Interviewer: The target is a HypC/HybG/HupF family hydrogenase formation chaperone from an Acidimicrobiaceae bacterium.

Target sequence: MCVSVLAKVLEVDGPVAWVDIAGQRRGYNALLFPEVTLGDRVLVHAGMVIQILDDNEAEEVEAAIKELQDIDKTWGQIDPVLESE

Starting nanobody, numbered sequentially: QVQLQESGGGLVQAGGSLRLSCAASGTTFSLYYMGWYRQAPGKERELVAGIFDDGSTFYADSVKGRFTISRDNAKNTVYLQMNSLKPEDTAVYYCAVVEESEDDPAKFFAYWGQGTQVTVSS

Structure prediction before any mutation:
């Protein structure tokens, strides 16, 4: 079962973007977005980068995740896509 | 080499519907991912909807409930049914495809279509 996740690019190695997801380094194929570079915020899904977000979009997504986490403490399960449902 | 041909774009009034198609030719392998992206003038290209080979889908929040992505694996074709269209949906729509390499299943190739214009008048 695959989910979309917000991630920050730490390193680009050929077709692979190495990203940080909640403090863990993971590699995702970035073939659709060869322009991806260090520091980019991206959406990843099913082993690949599916979108590059600009800084404003990424900040809005992060803020929404934090707001949901503050409200939804009784649900118990965090959607891996942005740490919320 | 894989070639992508988008079709189904055009001019439509707000509230109307269009169905986009993207046919992939020149491939002998399964298509891992097929997706629709759009770019309005002066804006960055954005993800609209994607569908993976296992049938899982992803939609941008702005189109959820109005757009439906589907694929026909026998024809290597992805579709985007666009209902309740708004002027904000006006953009060039691009098909994107990722295929798995026959030689190395951890190796993938990516392709973009030429784009089809969708214009939604108020």
């Amino acid at each position: 079962m695959c989910v979309s996740v917000l991630a920050k690019v730490l390193e680009v190695d050929g077709p692979v973007a190495w990203v940080d997801i909640a403090g863990q380094r993971r590699g995702y194929n970035a073939l659709l977005f060869p322009e991806v570079t260090l520091g980019d915020r991206v959406l990843v899904h099913a082993g690949m980068v599916i979108q590059i977000l600009d800084d404003n979009e990424a900040e809005e997504v992060e803020a929404a995740i934090k707001e949901l986490q503050d409200i939804d403490k009784t649900w118990g399960q965090i959607d891996p896509v942005l740490e919320s449902e | 080499q894989v070639q992508l041909q988008e079709s189904g774009g055009g001019l439509v009034q707000a509230g109307g519907s269009l169905r986009l198609s993207c046919a992939a030719s020149g491939t002998t392998f399964s298509l891992y991912y097929m997706g629709w992206y759009r770019q309005a003038p002066g804006k960055e290209r954005e993800l609209v909807a994607g569908i993976f080979d296992d049938g899982s889908t992803f939609y941008a929040d702005s189109v959820k409930g109005r757009f439906t992505i589907s694929r026909d694996n026998a024809k290597n074709t992805v579709y985007l049914q666009m209902n309740s269209l708004k002027p904000e949906d006006t953009a060039v729509y691009y098909c994107a495809v990722v295929e798995e390499s026959e030689d190395d299943p951890a190796k993938f190739f990516a392709y973009w279509g030429q784009g089809t214009q969708v214009t939604v008048s108020s």

Designer: Every structure and outcome here is a model's prediction of the interface, with nothing measured in a lab.

Interviewer: What does the first step, F52H/F109L, do?

Designer: The modelled interface deteriorates sharply. The binder's Phe52, in CDR2, rests against target His45, Ala46 and Met48, while Phe109 in CDR3 only grazes target Leu31. The variant cannot be placed reliably, perhaps because histidine suits that largely nonpolar patch poorly.

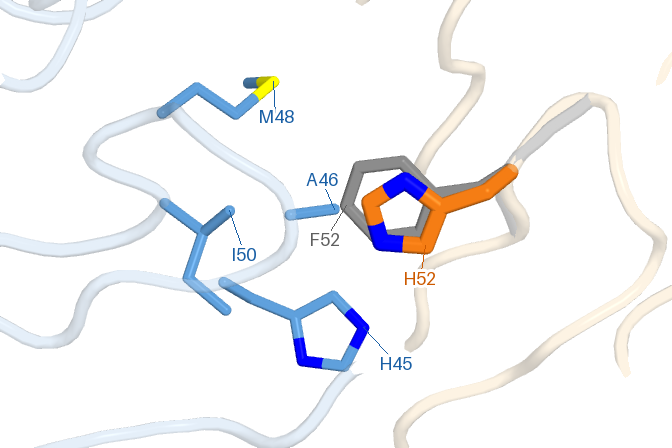
F52H overlaid on the earlier pose near target His45, Ala46, Met48 and Ile50, with the old side chain gray, the new orange and the target blue. Dashes in these pictures mark polar contacts in a single prediction; the description keeps to bonds found in a majority of the models.

Interviewer: And Y32H/F58D?

Designer: It is more likely to bind, by the model, and becomes the incumbent. In CDR1, His32 keeps tyrosine's hydrogen bond to the target's Ala46 backbone. In CDR2, Phe58 merely lay against target Ser4 and Ile50; Asp58 still touches Ile50 and hydrogen-bonds to Ser4 and His45. Those polar partners plausibly suit a carboxylate, though the credit belongs to the pair.

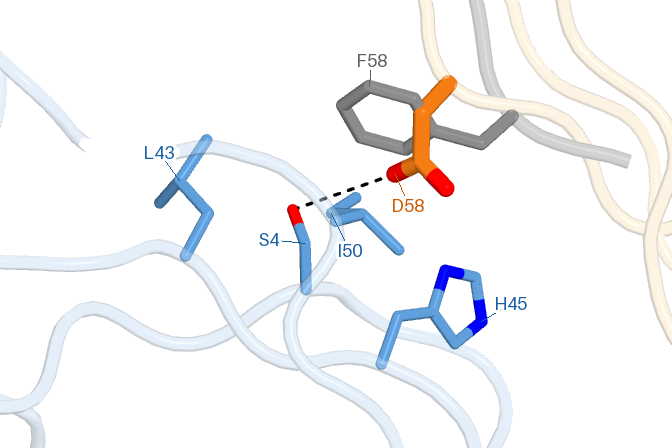
F58D beside target Ser4, His45 and Ile50.

Interviewer: How does D58N/A110T fare?

Designer: Far less likely to bind, by the model, with no dependable placement. Asparagine removes the charge facing target Ser4 and His45, and threonine adds a polar branch where CDR3's Ala110 meets target Leu31 and Leu32. Either could be responsible.

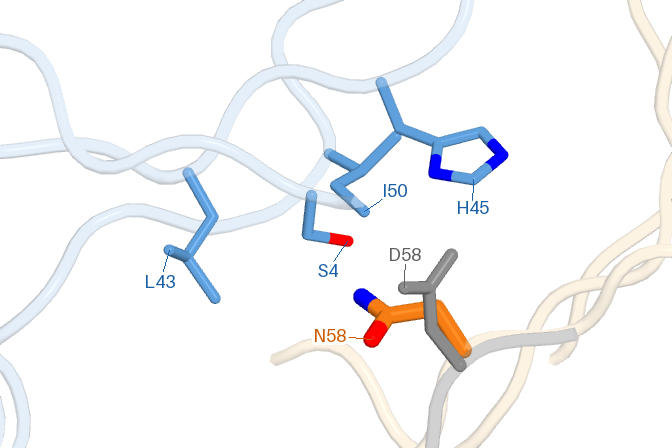
D58N near target Ser4, His45 and Ile50.

Interviewer: What about V98N?

Designer: The modelled interface deteriorates severely, leaving the binder's position uncertain. Val98 in CDR3 nestles against target Leu32 and Met48, where an amide would presumably give up water without finding good hydrogen-bond partners.

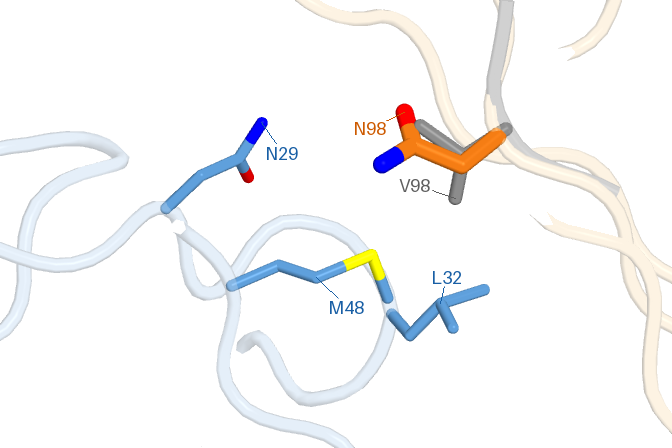
V98N superimposed on the earlier pose, with target Asn29, Leu32 and Met48.

Interviewer: Next, E100Q?

Designer: The modelled interface improves, so Gln100 joins the incumbent. This CDR3 position makes no lasting target contact before or after, so contacts don't explain the gain. Shedding a negative charge may help against an acidic target.

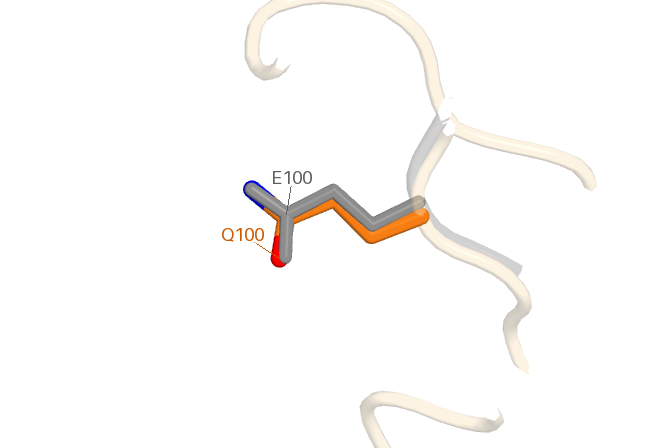
E100Q, with no target residue close enough to draw.

Interviewer: And F109W?

Designer: The modelled interface holds about level, and the incumbent stays. Tryptophan brushes target Leu31 just as phenylalanine does. A salt bridge from framework Arg45 to target Glu35 disappears at no evident cost.

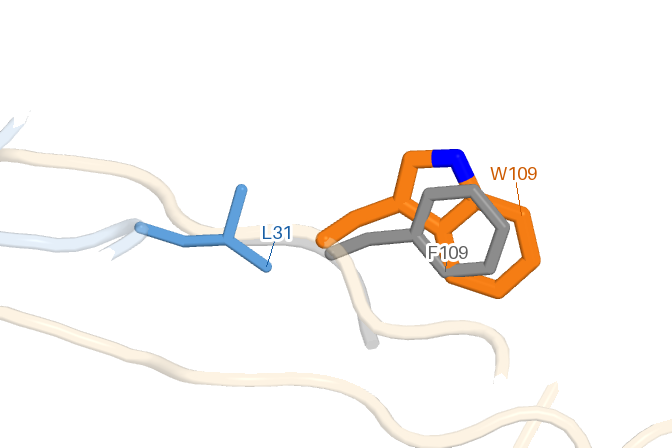
F109W beside target Leu31.

Interviewer: What happens with F52S?

Designer: It is less likely to bind, by the model. Serine hardly reaches target His45 and Ala46 and loses Met48. The binder's Asp58 gains hydrogen bonds to the backbone of target Val3 and Ser4, but these apparently cannot replace the ring's broad contact.

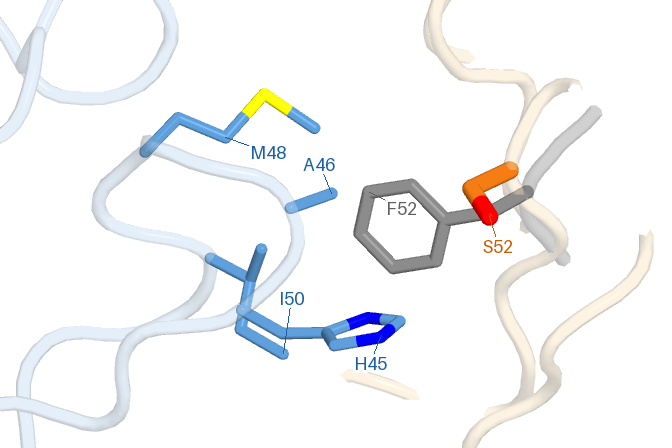
F52S with target His45, Ala46 and Met48.

Interviewer: And A110Y?

Designer: The modelled interface deteriorates greatly. Tyrosine still meets target Leu31 and Leu32, but framework Trp112 loses its hydrogen bond to the Leu32 backbone, and CDR3's Phe108 leaves target Asn29. The bulky ring probably pushes its neighbours away.

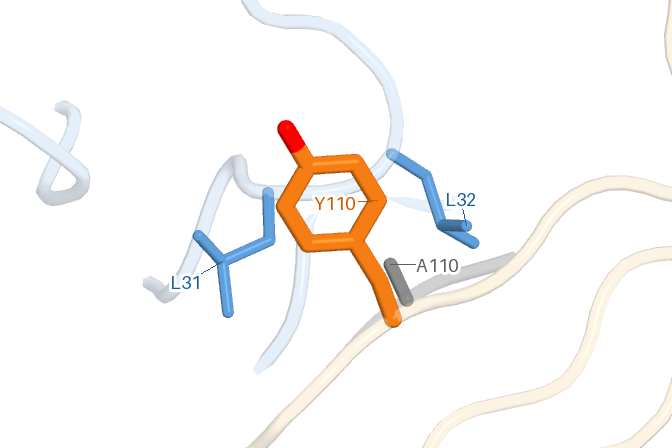
A110Y against target Leu31 and Leu32.

Interviewer: What comes of F52Y/F108L?

Designer: By the model, it is less likely to bind. Tyr52 hydrogen-bonds to target His45 but gives up Met48, which the binder's Leu108 and His32 now touch. Binder Tyr33 and Asp58 both lose target Ile50, and the Arg45 salt bridge goes. The new hydrogen bond may come at the expense of overall fit.

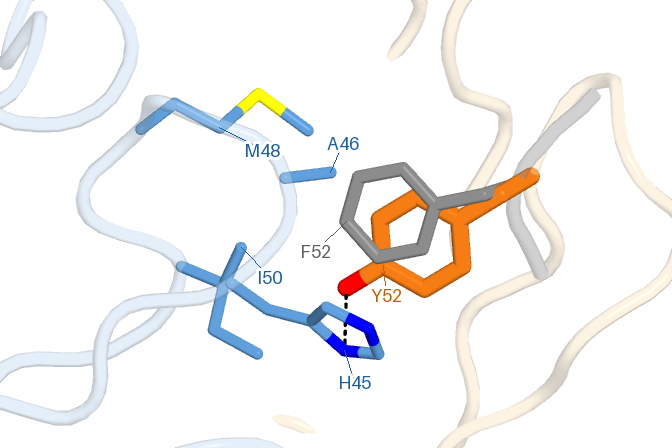
F52Y near target His45, Ala46, Met48 and Ile50.

Interviewer: And V97L?

Designer: The modelled interface is essentially unchanged, so Val97 stays. Either side chain at this CDR3 position only skims target Leu32. The binder's Arg45 again loses its salt bridge without apparent penalty.

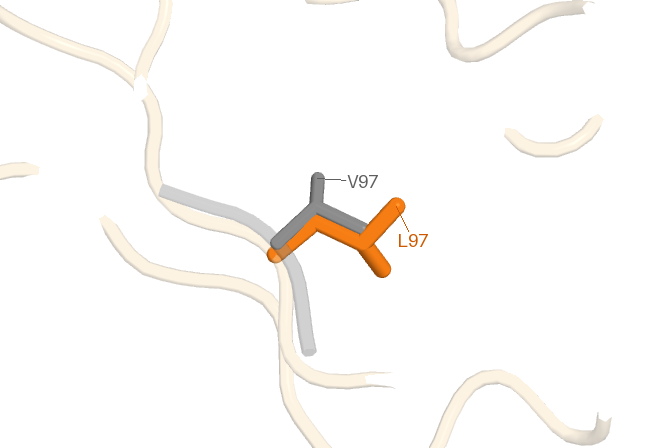
V97L, with no target residue within drawing range.

Interviewer: How about F52N/V98W?

Designer: Much less likely to bind, by the model, which finds no convincing arrangement. Asparagine removes the ring lying on target His45, Ala46 and Met48, while tryptophan may overfill valine's space by Leu32 and Met48. Their effects can't be separated.

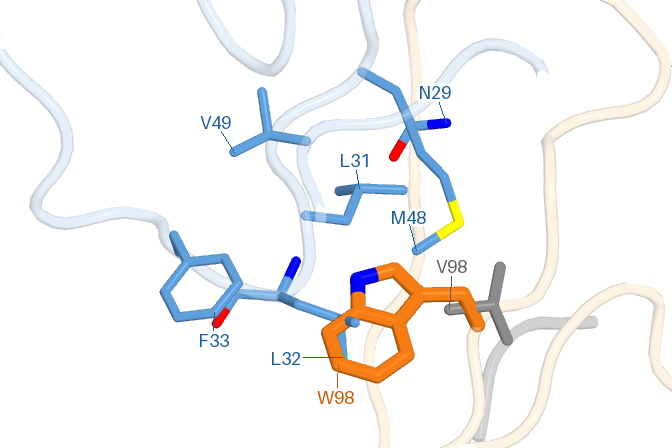
V98W laid onto the earlier pose near target Leu32, Phe33 and Met48.

Interviewer: What does T57A/D58F do?

Designer: The modelled interface deteriorates heavily. CDR2 position 57 has no stable target contact either way. Phe58 touches target Ser4, His45 and Ile50 but cannot make aspartate's hydrogen bonds, and framework Tyr37 stops resting against Ile50. Lost bonds may matter, as may an altered CDR2 shape.

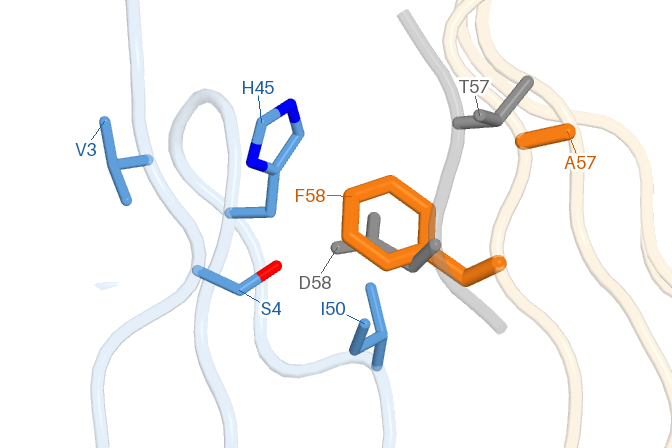
D58F and T57A with target Val3, Ser4, His45 and Ile50.

Interviewer: And Y33M/F52H?

Designer: It is far less likely to bind, by the model, and cannot be positioned with confidence. Tyr33 in CDR1 spans target Leu32, Met48 and Ile50, and Phe52 also covers Met48. Replacing both rings probably strips much of the cover from that hydrophobic patch.

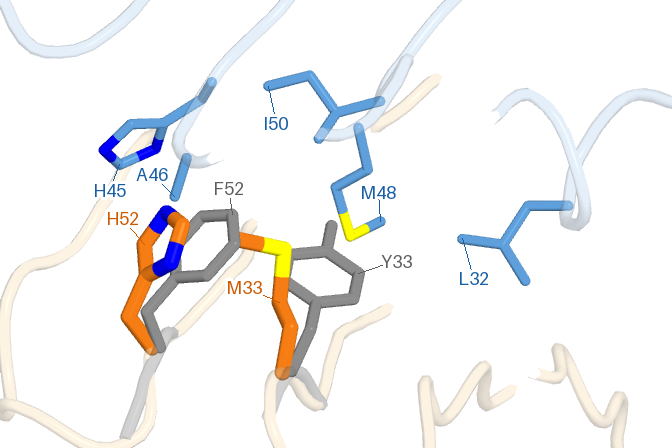
F52H and Y33M overlaid on the earlier pose, with target Leu32, His45, Met48 and Ile50.

Interviewer: Then T57Y/A110Y?

Designer: The modelled interface deteriorates drastically, and no trustworthy placement emerges. The binder's Thr57 has no regular target contact to lose. Tyr110 is already very damaging alone, so crowding at target Leu31 and Leu32 could be enough.

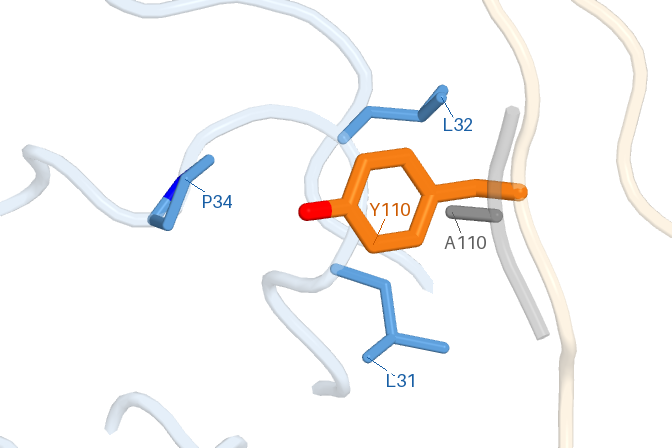
A110Y near target Leu31, Leu32 and Pro34.

Interviewer: What about H32M?

Designer: Less likely to bind, by the model. Methionine reaches target Met48 but drops the hydrogen bond to the Ala46 backbone, and binder Phe108 loses target Asn29. That bond, which both tyrosine and histidine supply, seems worth more than the nonpolar contact.

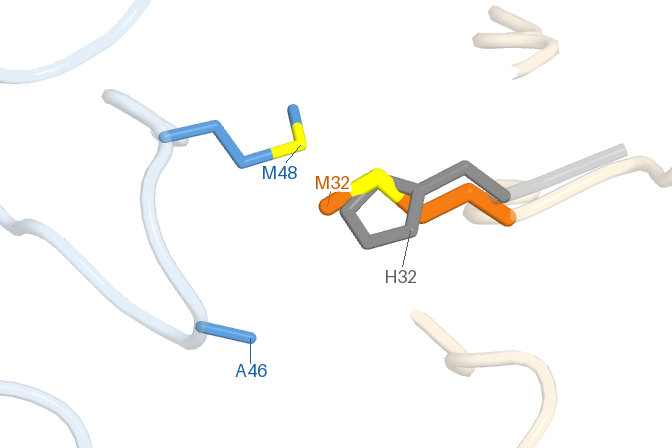
H32M beside target Ala46 and Met48.

Interviewer: And D58F/F108W?

Designer: The modelled interface comes out much the same, and the incumbent stands. Phe58 again forfeits the hydrogen bonds to target Ser4 and His45. However, Trp108 extends from target Asn29 to Gly47, binder Pro105's backbone hydrogen-bonds to Asn29, and Phe52 reaches target Ile50. Gains and losses may cancel.

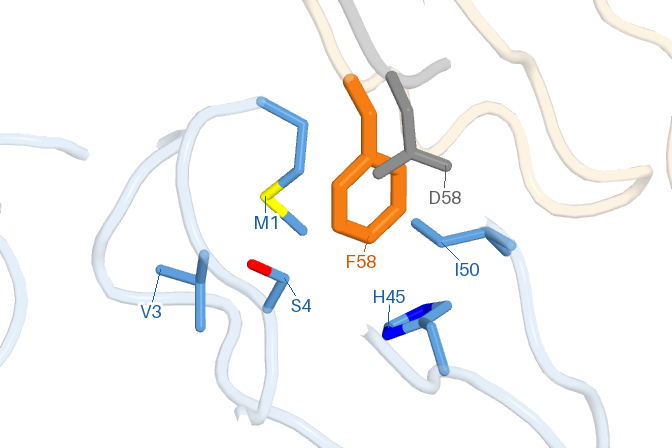
D58F with target Ser4, His45 and Ile50.

Interviewer: How does F108W/F109W do?

Designer: The modelled interface improves, making this the incumbent. Where Phe108 touched only target Asn29, Trp108 covers Asn29, Gly47 and Met48. Binder His32 also gains Met48, while the Arg45 salt bridge goes. Trp109 still just grazes target Leu31 and is neutral alone, so the larger ring at 108 is the likelier contributor, though it is never tried singly.

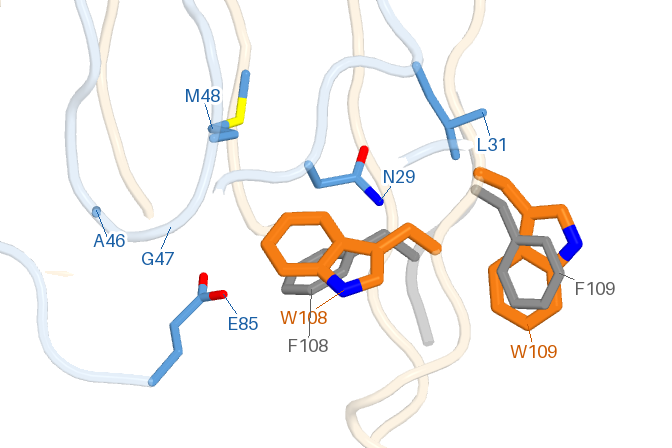
F108W and F109W near target Asn29, Leu31, Gly47 and Met48.

Interviewer: And D54E/A110I?

Designer: By the model, it is less likely to bind. In CDR2, Glu54 brushes target His45, which Asp54 did not steadily reach, and Ser56 hydrogen-bonds to it. Ile110 keeps target Leu31 and Leu32, but binder Ala96 loses Leu32, and Trp112 loses both its Leu32 backbone bond and target Phe33. The resemblance to A110Y suggests crowding again.

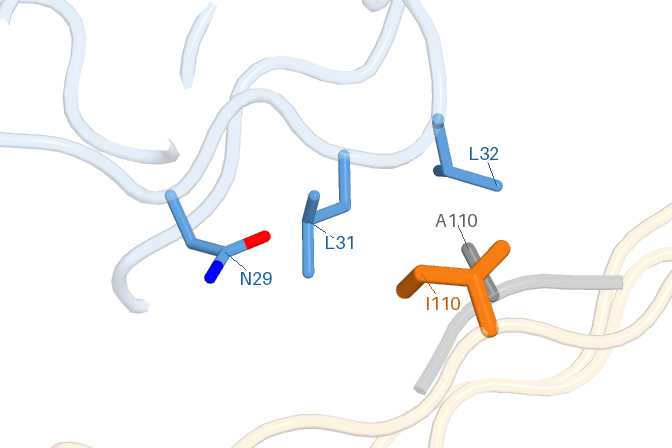
A110I with target Asn29, Leu31 and Leu32.

Interviewer: Which design is best overall?

Designer: The one carrying Y32H/F58D/E100Q/F108W/F109W. It is far more likely to bind than the start, by the model, and its interface is confidently predicted.

Its sequence: QVQLQESGGGLVQAGGSLRLSCAASGTTFSLHYMGWYRQAPGKERELVAGIFDDGSTDYADSVKGRFTISRDNAKNTVYLQMNSLKPEDTAVYYCAVVEQSEDDPAKWWAYWGQGTQVTVSS

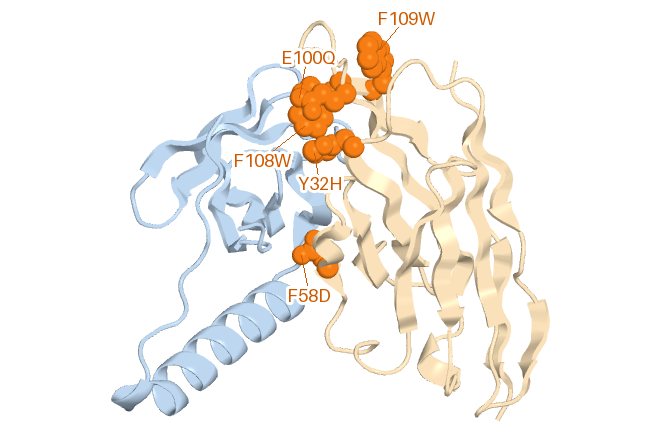
The final complex, target pale blue and binder pale orange, with side chains that differ from the start as orange spheres.

Interviewer: What does this target want from a binder?

Designer: The predictions favor hydrophobic cover over target Leu32, Phe33, Met48 and Ile50, supplied by binder Tyr33, Tyr37, Leu47, Phe52, Ala96, Val98 and Trp112. Binder position 52 does best with phenylalanine, 98 with a compact nonpolar side chain, and 110 with little bulk, while 108 appears to welcome a broad ring.

They also favor hydrogen bonds around that patch: binder His32, Tyr37 and Trp112 to the target backbone at Ala46, Ile50 and Leu32, respectively, and Asp58 to target Ser4 and His45. Neutral glutamine is preferred to glutamate at binder position 100. Framework Glu46 remains near target Glu57, a possible repulsion left untested, and the binder's Arg45 salt bridge looks dispensable.

The changes to avoid, by the model, are polar replacements at binder positions 52 and 98, larger side chains at 110, and loss of the hydrogen-bond donor at 32.